# Tuning a minibinder against a cysteine dioxygenase

The surface covered by this 63-residue minibinder was a patchwork of strands and loops, with aromatic and charged side chains, on cysteine dioxygenase from an unclassified Symploca. Every structure and outcome described here was computed, and none was measured.

Target sequence: MLNNYSIINSLYELLPRLDLANGKRTELRALIQSIELDFNSVKSYCCWNKNHYTRNLIRRTEEYELLVLCWQKGQFCPIHDHGEQDCFMYIITGELEETQYQLNEQKSSKKSLVEIKRNVYGSRNKICIFSATLWHSVKVLSEQAVTLHFYSKPIDKCRIYYPETKEMSTCQLNYSNDNKINELAI

Starting binder: MKKSYDELLEEVMDANRKHIEKGNEEAAEIFAKVLGIPANVTFTDEQKEKNKKRMRKLLKLVK

Co-folded model of the target and the binder:
Amino acid sequence: MLNNYSIINSLYELLPRLDLANGKRTELRALIQSIELDFNSVKSYCCWNKNHYTRNLIRRTEEYELLVLCWQKGQFCPIHDHGEQDCFMYIITGELEETQYQLNEQKSSKKSLVEIKRNVYGSRNKICIFSATLWHSVKVLSEQAVTLHFYSKPIDKCRIYYPETKEMSTCQLNYSNDNKINELAI
Amino acid sequence: MKKSYDELLEEVMDANRKHIEKGNEEAAEIFAKVLGIPANVTFTDEQKEKNKKRMRKLLKLVK
């Protein structure tokens, strides 16, 4: 019964299982592969902005962070890392192109990232799994996209890579739905 | 009078949307290579000044 990878189709069901997994990678991988979530499952967390995609917090613990990101056509995520955390992305709606980069191991005065792979994710290919060392960028292909993001620890900072100058910059990440949390605290 | 970071960002993203509406998918890739994450990210003042320079260069390229 429960041993046959039962389908998870709500956050009400997903969140307690993520909590119980307590950072164990094999359980996390099985859970992510069992997800069948739609937009209604995350709709209440979703914010939208015309100038950029949004990062909406669903749950943050010491052992993981779960977000939903909302995208509109033309919005992008530049080349960045994930604060040394393993990541999973699940496509709820829409289509995105992910480009993966790897550090050039040759000695130079500046580090460079070279493109190694491009993948399209959408209705046929809903799960993107990437390691802590991966750099990637994302381009939206559909009019809108909604994606679920899991990180193996909360990520408060990331590095952005600028290919024209080969510079890296460390940036602080914020949540787009933060005002509801502030309303409760006041 | 110099434009603020937020004013430049809005101008850049308006230009990006206009190119996308015309079917120029190349614009989004160019913007992604030049700009940092434009989402809910806190930049230092030094980073903002560098990003403003990148945004000005981008606007000259794509009109």

Initially, the binder's first helix lay against target Lys50, Asn51, Lys73 and Gly74, and its second met Phe76. The loop that followed ran past target Pro78 and paired its backbone with Gln172 and Asn174, while the third helix reached Tyr162 and Glu167. Each variant was built on, and compared with, the best design so far. Substitutions always refer to the binder.

## Glutamate 10 to lysine, alanine 32 to arginine, isoleucine 37 to proline

The predicted effect was strongly negative, and the variant had no reliable placement on the target. Ala32 had rested on target Phe76, while Glu10 in the first helix and Ile37 in the loop only grazed the surface. Charge reversal, added bulk or a stiffened loop could each have contributed.

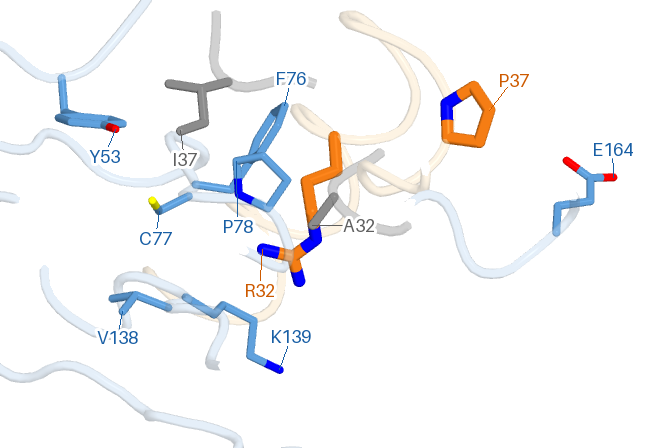
Isoleucine 37 to proline and alanine 32 to arginine, overlaid on the earlier pose near target Phe76 and Pro78, with old side chains gray, new ones orange and target residues blue. Each close-up shows one of several predicted models, with close polar atoms joined by dashes; the description keeps to bonds found in a majority of the models.

## Alanine 32 to arginine

Alone, this substitution gave a large predicted loss, again without a credible pose. The starting design apparently could not accommodate a long, charged side chain where alanine had met target Phe76.

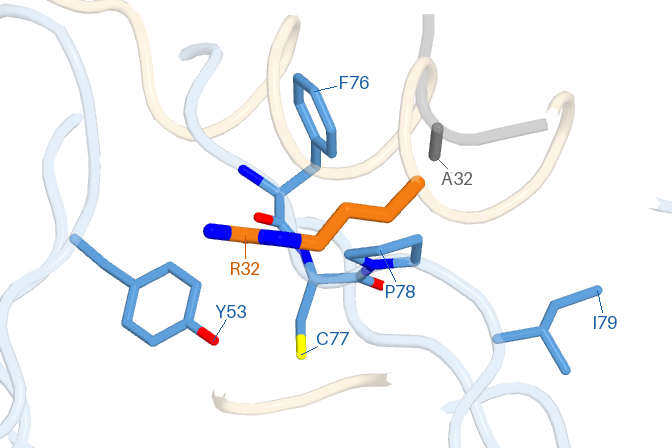
Alanine 32 to arginine, overlaid on the earlier pose beside target Phe76 and Pro78.

## Leucine 35 to phenylalanine

The predicted effect was neutral, so leucine stayed. Both side chains packed from the loop onto target Phe76. Binder Val41 gained contact with target Leu173 while Ala32 lost Phe76, perhaps an even trade.

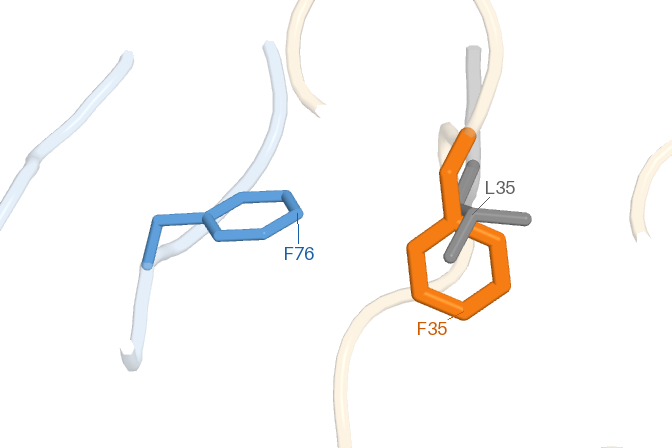
Leucine 35 to phenylalanine, beside target Phe76.

## Methionine 13 to histidine, leucine 35 to phenylalanine, glycine 36 to serine

This combination brought a predicted gain and became the best design so far. In the first helix, His13 kept methionine's contact with target Asn51 and added His52. Phe35 still met target Phe76, and Ser36 packed on Tyr162, which glycine had only brushed. Binder Arg17 lost its hydrogen bond to the target Lys50 backbone. Since Phe35 alone had been neutral, the other substitutions or the combination probably mattered.

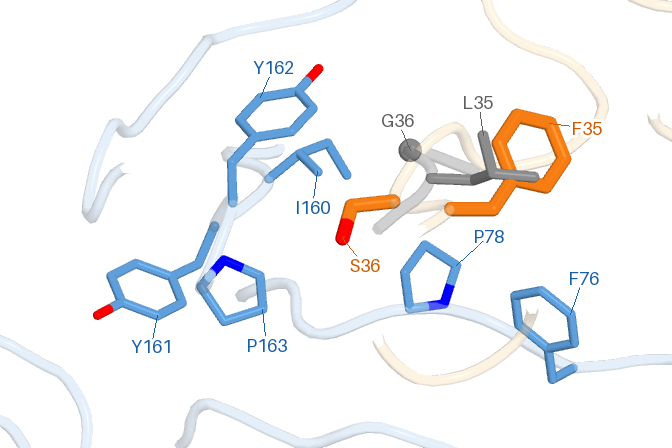
Glycine 36 to serine and leucine 35 to phenylalanine, near target Phe76 and Tyr162.

## Arginine 17 to lysine, alanine 39 to asparagine, phenylalanine 43 to tyrosine

A large predicted loss followed, leaving no dependable pose. Arg17 had hydrogen-bonded to target Asn51. In the loop, Ala39 had nestled against target His52 and Tyr53, and Phe43 against Cys171. Polar additions may have disturbed that packing, though no substitution was isolated.

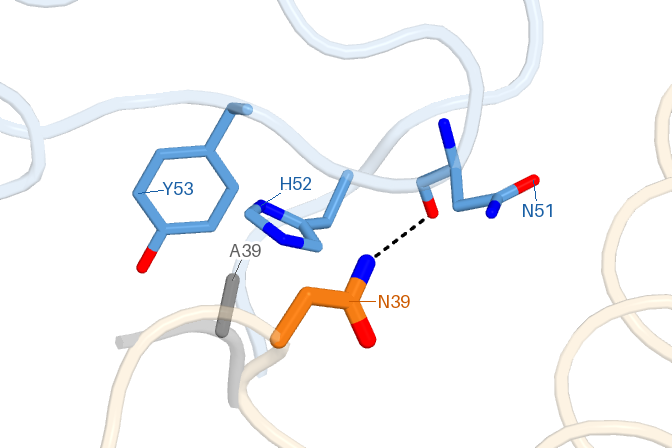
Alanine 39 to asparagine, beside target His52 and Tyr53.

## Alanine 32 to leucine

The prediction was essentially unchanged, and alanine was retained. Leucine kept target Phe76 and also reached Lys139, suggesting room for a larger side chain. Meanwhile, binder Gln47 exchanged its hydrogen bond to the target Thr170 backbone for packing on Ser169.

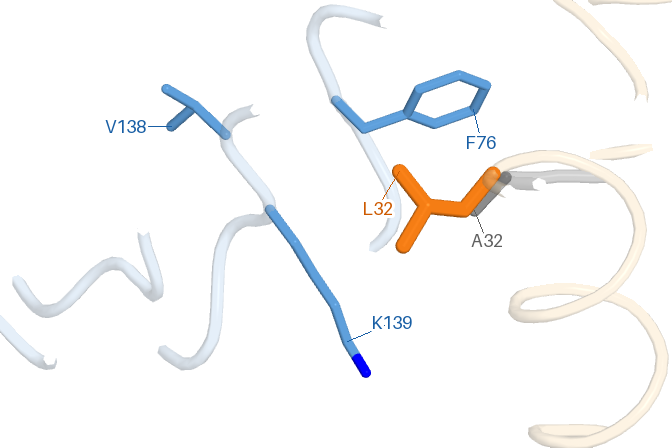
Alanine 32 to leucine, near target Phe76 and Lys139.

## Histidine 13 to serine, arginine 17 to glutamine, asparagine 40 to isoleucine

The predicted effect was sharply negative, with no trustworthy pose. Shorter side chains at 13 and 17 may have lost reach toward target Asn51. In the loop, Asn40 had hydrogen-bonded to target Ser176 and the Tyr53 backbone, something isoleucine's side chain could not do.

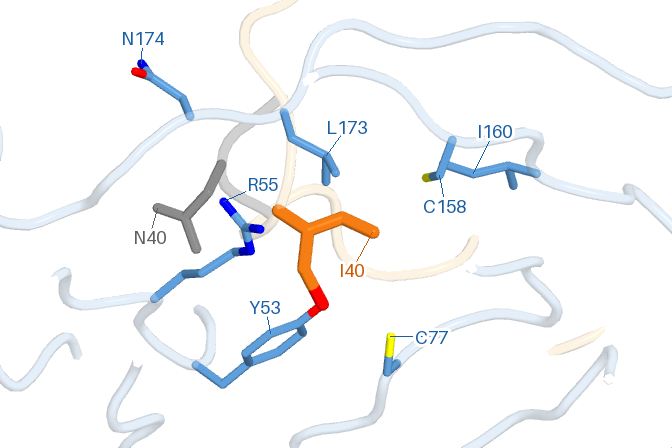
Asparagine 40 to isoleucine, near target Tyr53, Arg55 and Asn174.

## Proline 38 to valine

This single substitution caused a large predicted loss, and the binder's placement became uncertain. Pro38 had packed on target Pro78 and Ile160. Because valine is also small and nonpolar, the ring's shape or its restraint on the loop was probably important.

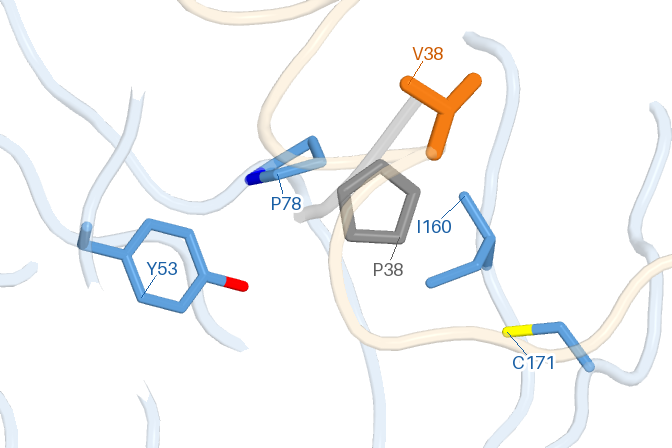
Proline 38 to valine, overlaid on the earlier pose near target Pro78 and Ile160.

## Alanine 32 to arginine

This time the predicted effect was positive, and the substitution was carried forward. Arg32 packed on target Phe76, as alanine had, and neighboring binder Phe31 joined it. Arginine's long aliphatic stem can lie against an aromatic ring. The binder now carried His13, Phe35 and Ser36, and that changed context presumably explained the reversal.

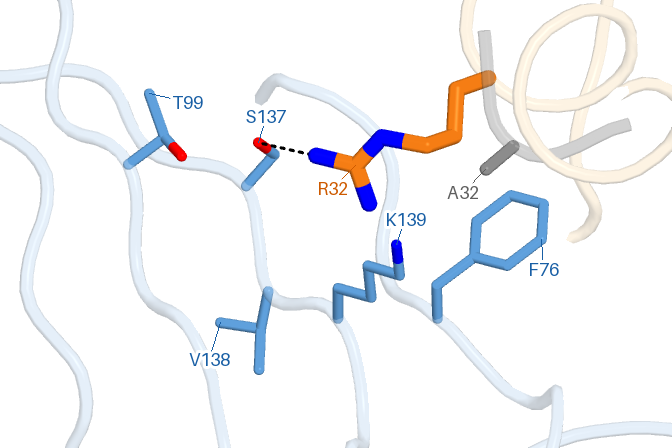
Alanine 32 to arginine, near target Phe76 and Lys139.

## Glutamate 25 to arginine, proline 38 to glutamate, phenylalanine 43 to leucine

Together these produced a large predicted loss and no convincing pose. Glu25, in the second helix, had formed a salt bridge with target Lys139, which arginine would be expected to repel. Pro38 and Phe43 had both packed on target Ile160, so losing their rings may also have hurt.

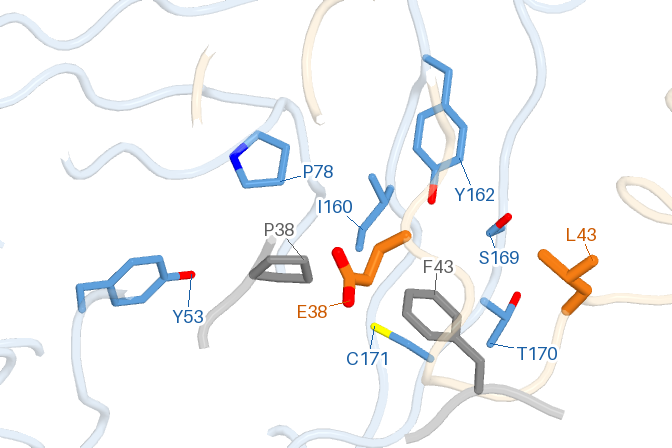
Phenylalanine 43 to leucine and proline 38 to glutamate, overlaid on the earlier pose near target Ile160 and Cys171.

## Arginine 17 to asparagine, isoleucine 20 to glutamine, asparagine 40 to threonine

The result was a predicted loss. Asn17 preserved the hydrogen bond to target Asn51 but no longer packed on Lys50, and Gln20 kept Gly74 but lost Lys73. Thr40 retained the target Ser176 bond and backbone pairing with Asn174, although a further bond to Asn174 disappeared. Thinner packing along the first helix was one plausible cause.

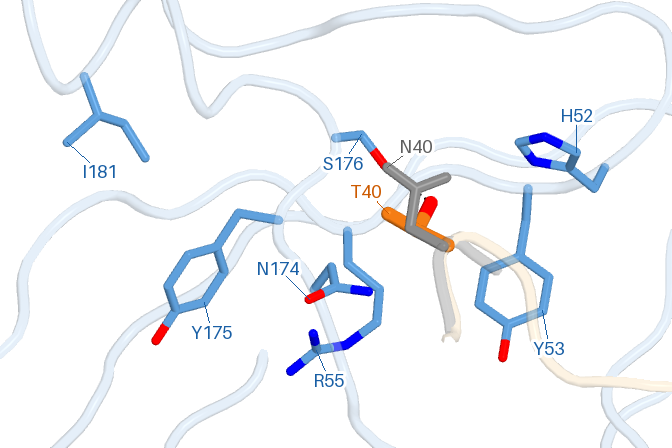
Asparagine 40 to threonine, near target Asn174 and Ser176.

## Alanine 28 to glycine

Removing this methyl group had a strongly negative predicted effect and left the pose unresolved. Ala28 had hardly reached target Phe76, so contacts explained little. Glycine's flexibility may have destabilized the second helix.

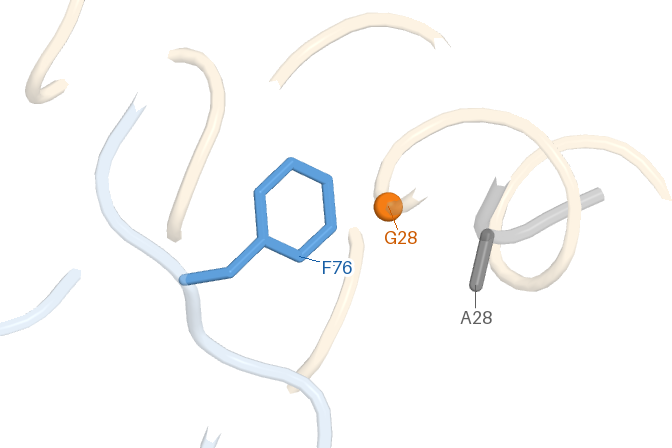
Alanine 28 to glycine, overlaid on the earlier pose near target Phe76.

## Tyrosine 5 to phenylalanine, histidine 13 to methionine, alanine 15 to leucine

These first-helix substitutions yielded a predicted gain, and all were kept. The restored Met13 packed on target Asn51, as histidine had, and binder Thr42 gained packing on target Gln172. Positions 5 and 15 made no steady target contact before or after, so any benefit from them may have come through the binder's own fold.

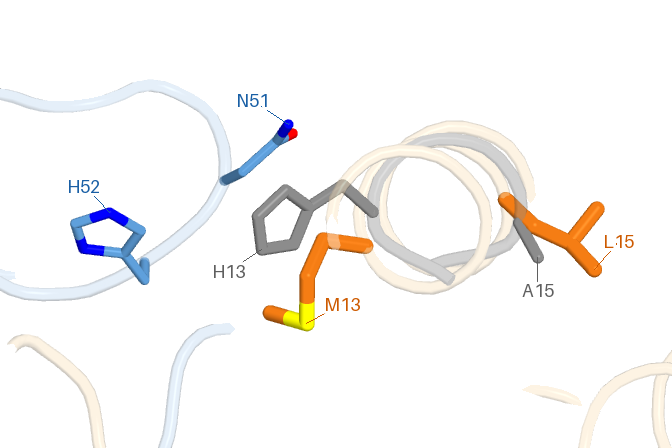
Histidine 13 to methionine and alanine 15 to leucine, with target Asn51 and His52.

## Arginine 17 to tyrosine, valine 34 to histidine, isoleucine 37 to phenylalanine

The predicted loss was large. Tyr17 bonded to the target Lys50 backbone but gave up arginine's Lys50 packing and Asn51 bond. His34, in the second helix, hydrogen-bonded to target Glu164, which valine had only skimmed, while position 37 remained peripheral. Binder Glu10 and Asn16 gained contacts, but Phe43 left target Ile160 and binder Asn51 left target Tyr162. The new contacts apparently could not compensate.

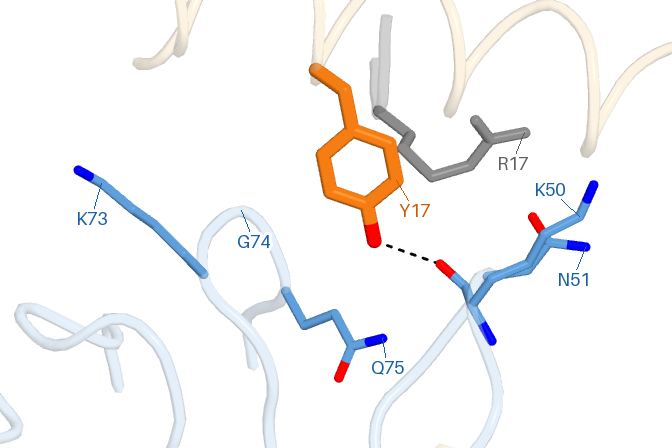
Arginine 17 to tyrosine, near target Lys50 and Asn51.

## Methionine 13 to tyrosine, proline 38 to tyrosine, asparagine 51 to valine

This variant's predicted effect was heavily negative. Tyr13 kept target Asn51 and added His52, and Tyr38 still touched Ile160. In the third helix, however, Val51 lost asparagine's hydrogen bond and packing with target Tyr162. Binder Phe31 and Phe35 also left target Phe76, and Ala39 lost its bond to Tyr53, suggesting a wider shift in the interface.

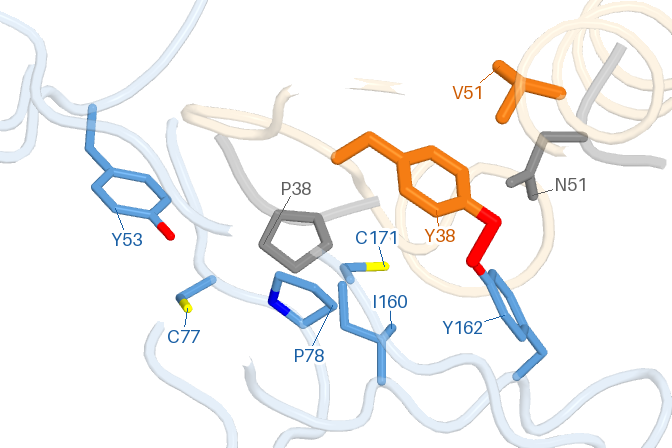
Proline 38 to tyrosine and asparagine 51 to valine, near target Ile160 and Tyr162.

## What this target wants from a binder

The best design overall carried Phe5, Leu15, Arg32, Phe35 and Ser36. It showed a large predicted gain over the start, with a confidently modelled interface.

Final binder: MKKSFDELLEEVMDLNRKHIEKGNEEAAEIFRKVFSIPANVTFTDEQKEKNKKRMRKLLKLVK

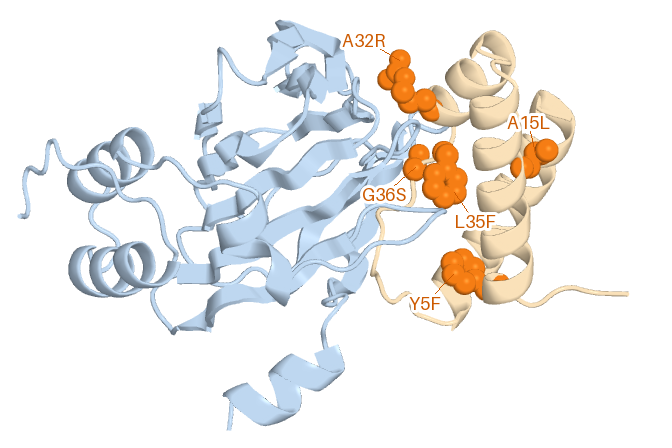
The final complex, with the target pale blue, the binder pale orange and side chains that differ from the start as orange spheres.

The predictions favored covering target Phe76 with binder Phe31, Phe35 and Arg32, although arginine helped only after other substitutions. In the loop, they favored Pro38 and Phe43 on target Ile160, a small Ala39 against His52 and Tyr53, and polar Asn40 and Thr42 along the stretch from Gln172 to Ser176. Binder Ser36, Asn51 and Arg54 supplied hydrogen bonds around target Tyr161 and Tyr162, with Arg54 and Lys57 forming salt bridges to Glu167 and Glu164. The first helix fared best with Met13, a long Arg17 and a nonpolar Ile20 against the target's loops.

The clearest things to avoid in the predictions were valine in place of Pro38 and glycine at 28. Every variant replacing binder Arg17, Asn40 or Phe43 also fared worse, but always with other substitutions present, so those preferences were less certain.